# Nanobody design against an antibiotic biosynthesis monooxygenase

The target is an antibiotic biosynthesis monooxygenase from Alphaproteobacteria.

Target sequence: MYKFIITIDCEPGTRARILARAPEAQKATRSEPGCLEYDFYACTDNPDRLVFVEAWIDEAAHAFHMEQAHTKSFISYHEQFHERFSFETINVAGSGRDEEQDHDD

Starting nanobody, numbered sequentially along the chain: QVQLQESGGGLVQAGGSLRLSCAASGRTHLIFDMGWFRQAPGKEREFVATVNRYTGRTVYADFVKGRFTLSRDNAKNMVYLQMNSLKPEDTAVYYCGASNISAREIRKSDIAYWGQGTQVTVSS

Structure prediction before any mutation:
């Protein structure tokens, strides 16, 4: 399983624009082979922070997702509103920004 | 695990041009921002330019002032820094950097992977 958390710090007043597109993004993504979770969360006490959690059967399923037209379109849309976008994987051990496992070519 | 390999550094006279290249290999789907930092002797490593590999949006340091252009070739996982109108002040080791973060102001601490660096020397 390949799971990660994405945090978006939005420009003031723009989180709602991203969330308005979330149902369409969820429907398209959840229909993809190997998608296990694709959920959006609004921070309750920071109106400019959005978090979403993704889980995929493996890294290859996520790589396929990143190549899809609907994914690229949605990223292009929400990037215009965020000041910062971070991606953090959830692993059993030795996880983080430094990958410890070899990935096959 | 991501490896970065720079090339294209060298010696050039003031007013000249150089093109730096950086190739990414390994788990490159983990990279969102990729670009260049530089470090002159006795100075902190400083931001030059980055590009978001999915959208192509570029960010440049103020001192670039249109003299440097960052471009990418996604099929080859490459980024290029075209440096024109070079000045002696541009003399530094240039490092390719890659991050799991995309930001309007990417910081040195945000960089997850560094290349070995390539020397750029601009003579007066």
């Amino acid at each position: 399983m390949y799971k990660f958390i994405i945090t978006i710090d939005c420009e003031p007043g723009t989180r709602a624009r991203i969330l308005a597109r979330a149902p369409e993004a969820q429907k398209a993504t959840r229909s993809e082979p190997g998608c296990l979770e694709y959920d959006f969360y609004a921070c309750t006490d920071n109106p400019d922070r959005l978090v979403f959690v993704e889980a995929w059967i493996d890294e290859a399923a996520h790589a396929f997702h990143m190549e899809q037209a609907h994914t690229k379109s949605f990223i292009s849309y929400h990037e215009q509103f965020h000041e910062r976008f971070s991606f953090e994987t959830i692993n059993v051990a030795g996880s983080g920004r430094d990958e410890e496992q070899d990935h096959d070519d | 695990q991501v490896q970065l390999q720079e090339s294209g550094g060298g010696l050039v006279q003031a007013g000249g041009s150089l093109r730096l290249s950086c190739a990414a290999s390994g788990r490159t789907h983990l990279i969102f921002d990729m670009g260049w930092f530089r470090q002159a002797p006795g100075k902190e490593r400083e931001f030059v330019a980055t590009v978001n590999r999915y959208t192509g949006r570029t960010v440049y340091a103020d001192f670039v002032k249109g003299r440097f252009t960052l471009s990418r070739d996604n099929a080859k996982n490459m980024v290029y820094l075209q440096m024109n109108s070079l000045k002696p002040e541009d003399t530094a080791v240039y490092y390719c950097g890659a991050s799991n973060i995309s930001a309007r102001e990417i910081r040195k601490s945000d960089i997850a992977y560094w290349g070995q660096g390539t020397q750029v020397t601009v003579s007066s």

All structures and binding outcomes here are computed predictions, and none has been measured in an assay.

## Charged contacts and the CDR3 edge

The first design combines R57K and R107K, and it ranks lower than the starting nanobody. Binder Arg57 in CDR2 rests against target Glu79 and forms a salt bridge with it, while binder Arg107 in CDR3 sits near the like-charged target Arg84. Lysine keeps the charge but lacks arginine's broad, flat end group. That may matter, although the model finds no reliable pose to check.

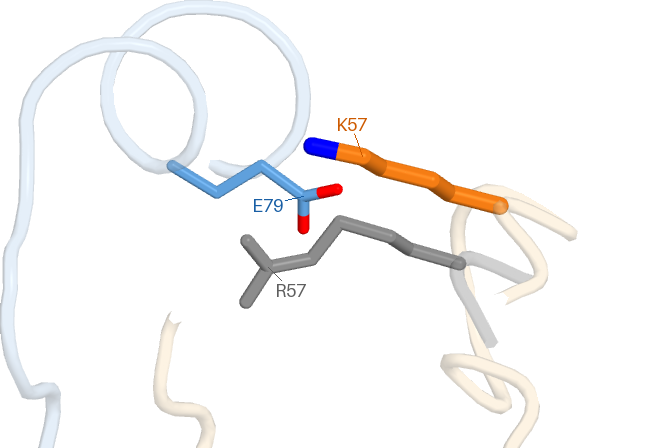
R57K beside target Glu79, with the old side chain gray, the new one orange and target residues blue. Dashes in these pictures mark polar contacts in a single prediction; some don't hold up in repeat predictions, and the text doesn't count them.

With A112I and Y113L, the ranking stays about level. Neither CDR3 position touches the target consistently before or after, which probably explains the indifference. The start remains the running best.

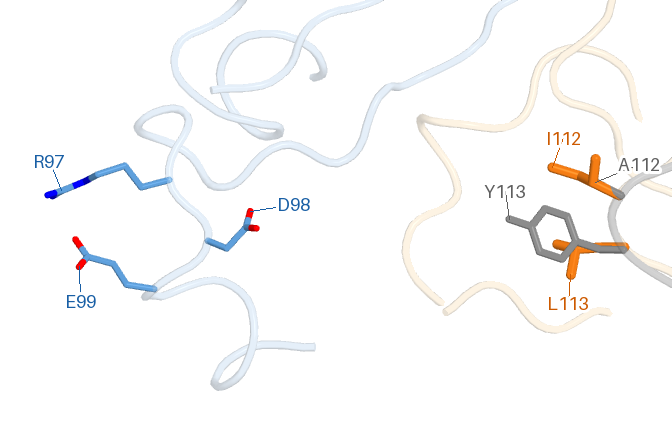
A112I and Y113L, with target Arg97, Asp98 and Glu99.

S102R with A112Q is predicted to be damaging. Binder Ser102 pairs its backbone with that of target Phe85, whereas binder Ala112 has no regular partner. A long, charged arginine might disturb that pairing, but no dependable pose emerges.

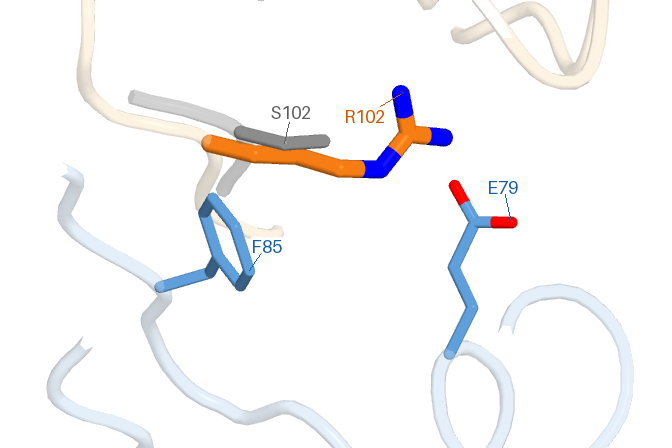
S102R, with target Glu79 and Phe85.

When F32Y and R104E go in together, the modelled interaction gets much weaker. Binder Phe32 in CDR1 lies against target Met66, Phe85 and Phe87, a greasy patch that may not welcome a hydroxyl. Binder Arg104 forms a salt bridge with target Glu11 and lies along target Glu83, so a glutamate here would face its own charge. Either could explain the failure to settle into a pose.

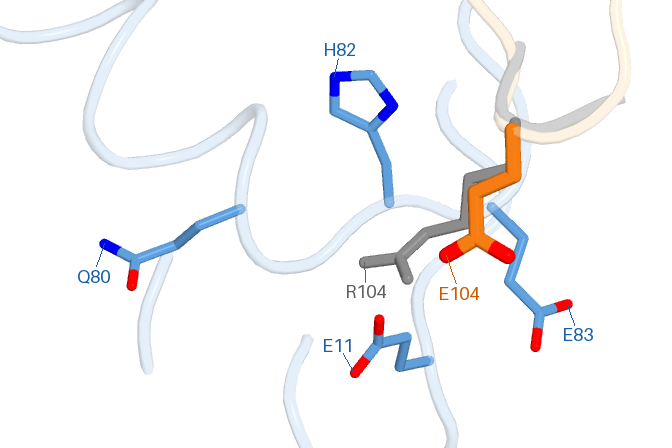
R104E, with target Glu11, Gln80, His82 and Glu83.

The design carrying R27N and D110F ranks lower. Each replacement removes a salt bridge: binder Arg27 to target Glu59, and binder Asp110 to target Arg84. Losing that charge pairing is a plausible cause, though the new complex is too uncertain to inspect.

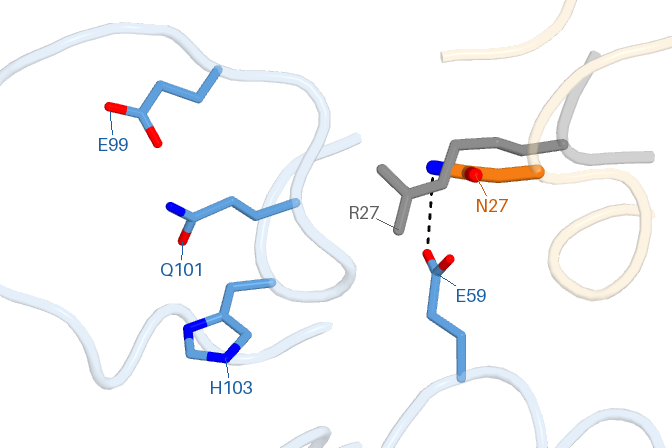
R27N, with target Glu59, Glu99, Gln101 and His103.

I101D plus A112Q is predicted to be tolerated, leaving the running best unchanged. Binder Ile101 leans on target Arg84 and Ser86. Aspartate keeps only the Ser86 contact but adds a hydrogen bond to the target Phe87 backbone, perhaps offsetting the bonds that binder Asn100 loses there. Binder Gln112 makes no lasting contact, and its apparent harmlessness points to S102R as the earlier problem.

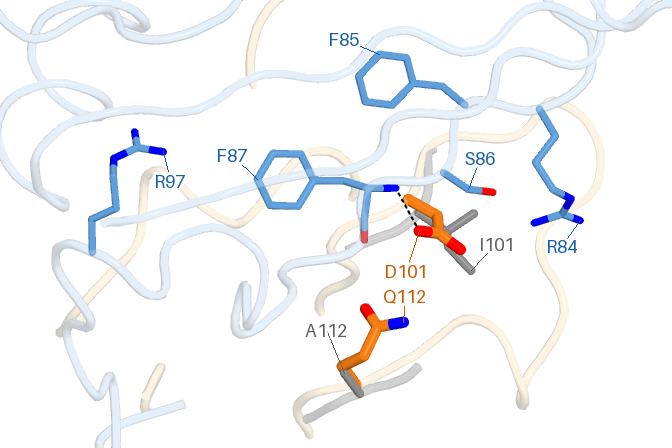
I101D and A112Q, with target Arg84, Phe85, Ser86, Phe87 and Arg97.

Pairing R57Q with Y113F makes the modelled interaction weaker, and no clear pose results. Neutral glutamine cannot reproduce binder Arg57's salt bridge to target Glu79. Binder Tyr113 has no steady partner, so the lost charge is the likelier cause.

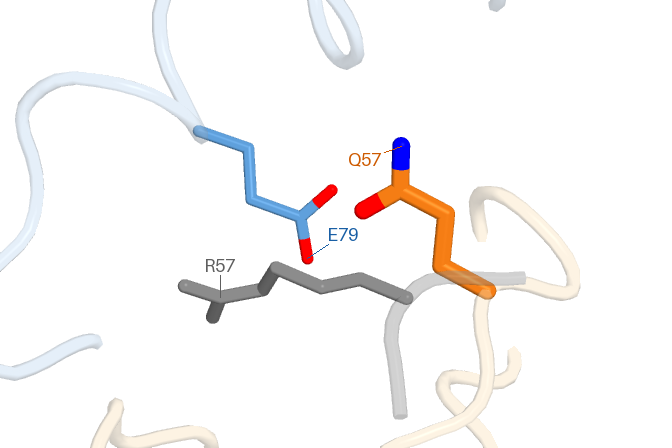
R57Q beside target Glu79.

F32I with Y113F also ranks lower, again without a trustworthy pose. Isoleucine is hydrophobic, but it may not cover target Met66, Phe85 and Phe87 as the ring of binder Phe32 does. Since this design and the previous one share Y113F, that replacement cannot be cleared.

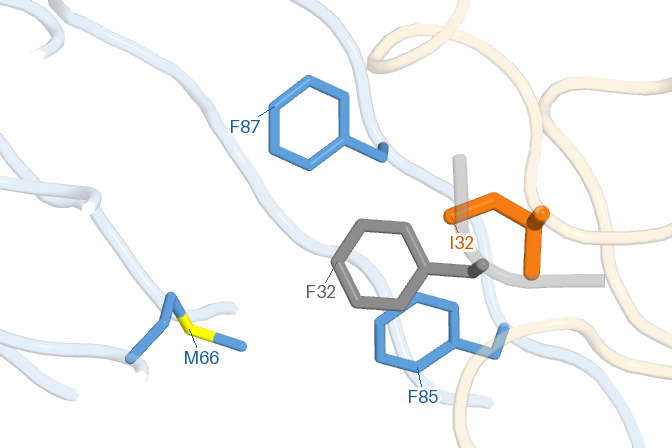
F32I, with target Met66, Phe85 and Phe87.

## CDR2 and the target helix around Glu79

With N52Y and K108A, the modelled interaction gets much stronger, and this design becomes the running best. Binder Asn52 had a hydrogen bond to target Glu79, whereas tyrosine lays its ring against target Glu79 and His82. Binder position 108 makes no steady contact in either form.

Elsewhere, binder His29, Phe32 and Tyr54 gain contact with target Met66, Ile75 and Lys72, respectively. Binder Asn100 loses its backbone pairing with target Phe87, and binder Ile101 leaves target Arg84. The new ring plausibly seats the loops better against the helices, although K108A may contribute.

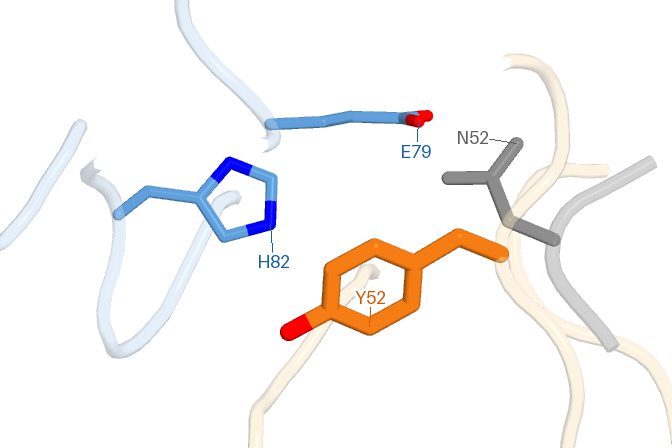
N52Y, with target Glu79 and His82.

R53W with N100T ranks below the new running best. Binder Arg53 only grazes target Met66 and Glu79, and tryptophan finds no stable contact. Binder Thr100 sits closer against target Phe87 than asparagine did, but binder Phe32 loses that residue. Binder Tyr54 shifts toward target Met66, giving up target Ser76 and its backbone bond to Glu79, so a displaced CDR2 may be the cost.

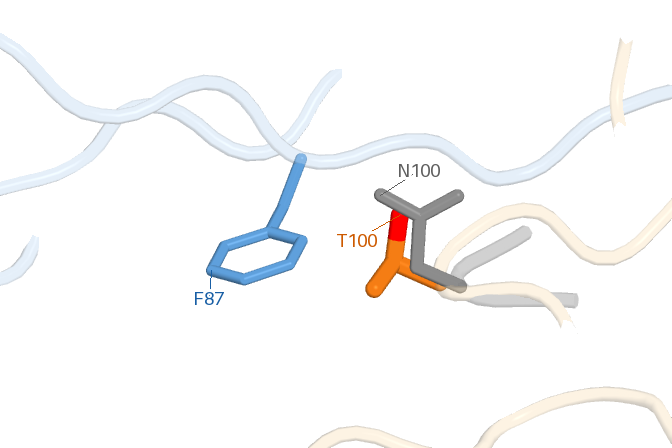
N100T beside target Phe87.

The combination of T55R and D110E is predicted to be very damaging. Arginine at binder position 55 keeps threonine's packing against target Ser76 and Glu79 and reaches Gln80, but loses the side-chain hydrogen bond to Glu79. Binder Glu110 retains the salt bridge to target Arg84. Binder Phe32 also loses target Phe87, and binder Ser102 its bond to target His82, yet these modest changes do not fully explain so large a drop.

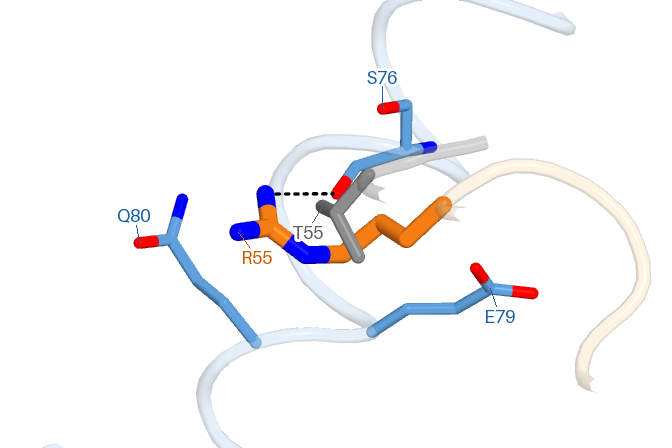
T55R, with target Ser76, Glu79 and Gln80.

## The acidic flanks and the target strand

R27K together with R104K is predicted to be advantageous, and both are carried forward. Binder Lys27 preserves the salt bridge to target Glu59, although binder His29 loses contact with that residue. Binder Lys104 gives up arginine's hydrogen bond to the target His82 backbone, but forms salt bridges with target Glu83 as well as Glu11. Its compact charged tip may fit these acids better, though neither replacement is tested alone.

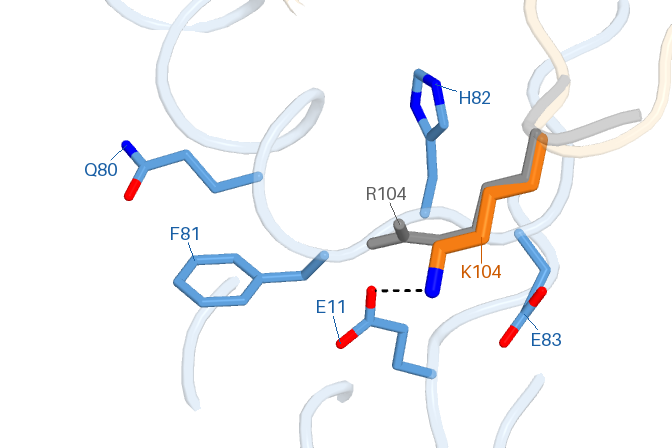
R104K, with target Glu11, Gln80, Phe81, His82 and Glu83.

Y54Q and S102W make the modelled interaction weaker. Binder Tyr54 lies along target Lys72, Ile75 and Ser76, while glutamine merely brushes target His62 and Met66. Binder Trp102 keeps the backbone pairing with target Phe85, but trades serine's hydrogen bond to target His82 for packing. The pose shifts: binder Asn100 regains its bonds to target Phe87, while binder Lys27 and His29 lose their helix contacts. The missing ring or the added bulk could each be responsible.

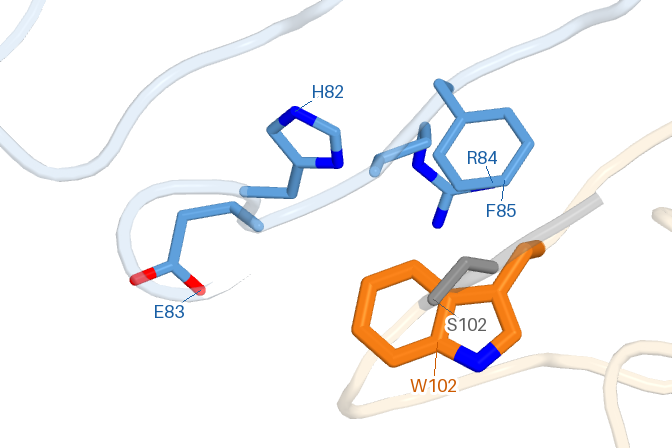
S102W, with target His82, Glu83, Arg84 and Phe85.

A design with R57K and I101L ranks about the same and is not kept. Binder Arg57 now only skims target Glu79 and Gln80, which may be why lysine, with no steady contact, is tolerated here. Binder Leu101 adds target Arg84 to isoleucine's contact with Ser86, without a net predicted gain.

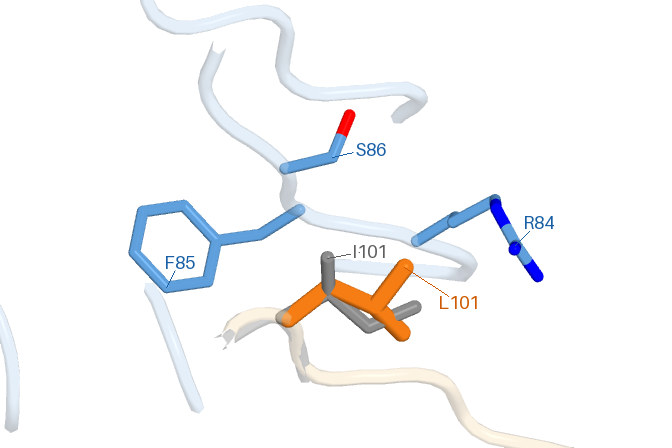
I101L, with target Arg84, Phe85 and Ser86.

## CDR2 and its neighbouring loops

Under Y52N and R53W, the modelled interaction gets far weaker. Binder Asn52 hardly reaches target Glu79, where the tyrosine ring had rested, and binder Trp53 loses arginine's backbone bond to it. Binder Arg57 recovers its salt bridge to Glu79, but binder Lys27 loses target Glu59, and binder His29 leaves target Ala63 and Met66. This fits a role for the ring in seating the nanobody, with the caveat that R53W has already appeared in a lower-ranking design.

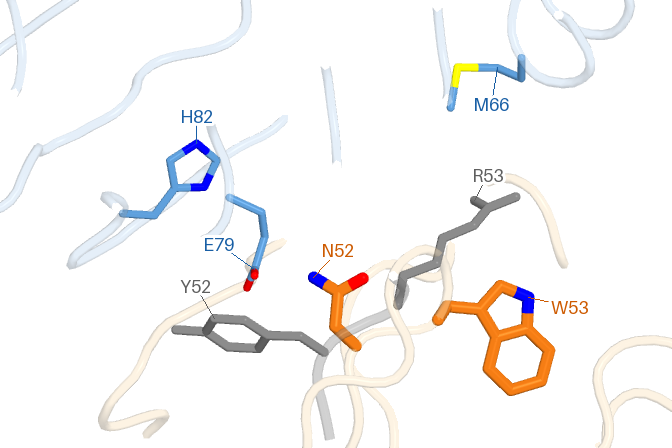
Y52N and R53W, with target Met66, Glu79 and His82.

L30I with Y52F ranks lower. Binder Leu30 has only a glancing contact with target Tyr2, which isoleucine loses. Binder Phe52 still lies against target Glu79 and also touches His82. The tyrosine hydroxyl may matter, but the contacts do not settle the cause.

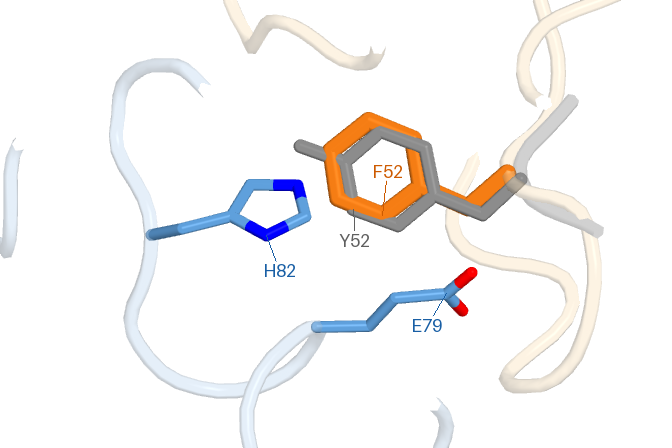
Y52F, with target Glu79 and His82.

R53L plus A103V is predicted to be severely damaging, and the model cannot place the nanobody with confidence. Binder Arg53 bonds through its backbone to target Glu79, and binder Ala103 sits against target Arg84. Leucine removes a positive charge near an acid, while branched valine could crowd the strand, but both explanations are guesses.

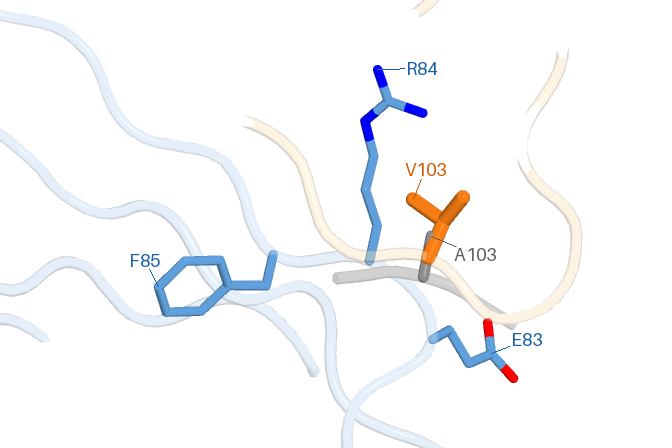
A103V, with target Glu83, Arg84 and Phe85.

With T55G and I101L, the design ranks higher and becomes the running best. Binder Gly55 sheds threonine's side-chain contacts with target Ser76 and Glu79 but keeps the backbone bond to Glu79, and binder Gly56 adds another. Binder Tyr52 gains a hydrogen bond to the target His82 backbone, and binder Leu101 again reaches target Arg84 alongside Ser86.

In exchange, binder Ser102 loses its side-chain bond to target His82 and its packing against Phe85, and binder Lys104 eases away from target Glu11. Since I101L brought no gain alongside R57K, glycine is the likelier contributor, perhaps by letting the loop curl around Glu79.

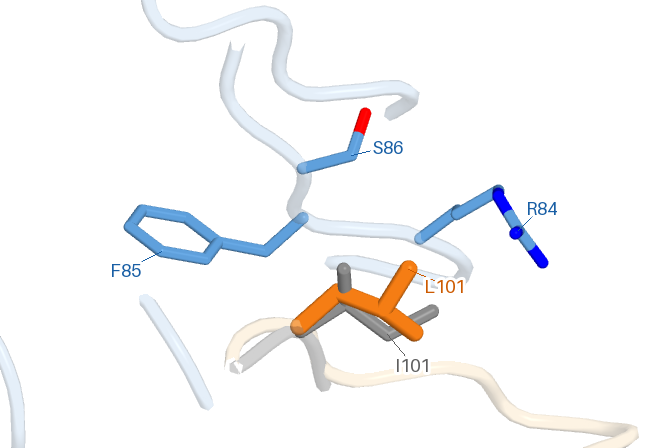
I101L in the Gly55 design, with target Arg84, Phe85 and Ser86.

## What this target wants from a binder

The best design overall carries R27K, N52Y, T55G, I101L, R104K and K108A. It ranks far above the start and has a confidently predicted interface.

Its sequence: QVQLQESGGGLVQAGGSLRLSCAASGKTHLIFDMGWFRQAPGKEREFVATVYRYGGRTVYADFVKGRFTLSRDNAKNMVYLQMNSLKPEDTAVYYCGASNLSAKEIRASDIAYWGQGTQVTVSS

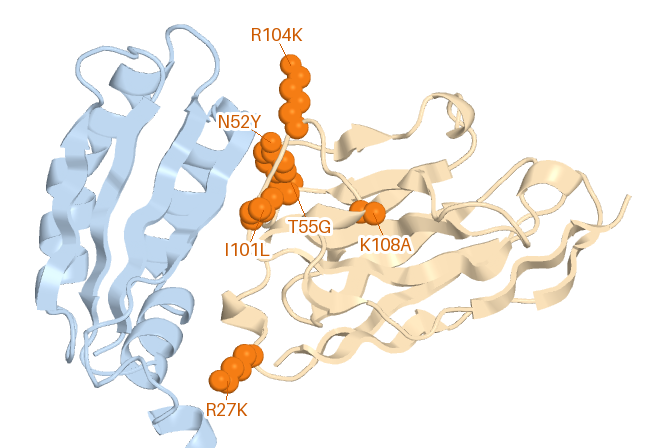
The whole complex, with the target pale blue, the binder pale orange and side chains that differ from the start as orange spheres.

The predictions favor a CDR2 that surrounds target Glu79 with backbone hydrogen bonds from binder positions 53 to 56. Glycine suits position 55, while tyrosines at 52 and 54 cover target His82 and the adjoining helix. In CDR1, binder Phe32 supplies a hydrophobic ring for target Met66, Ile75 and Phe85.

In CDR3, they favor small binder residues at 102 and 103, where the backbone pairs with the target strand. Position 101 is more permissive, and 112 accepts varied side chains. The preferred charges are complementary: binder Lys27 for target Glu59, binder Lys104 for target Glu83, binder Arg57 (now paired with target Glu11), and binder Asp110 for target Arg84.

The predictions argue against removing or reversing those charges, swapping out the aromatic residues at binder positions 32, 52 and 54, putting hydrophobic residues at 53, or adding bulk at 55, 102 or 103. Because the replacements come in pairs, each single-position preference remains an inference.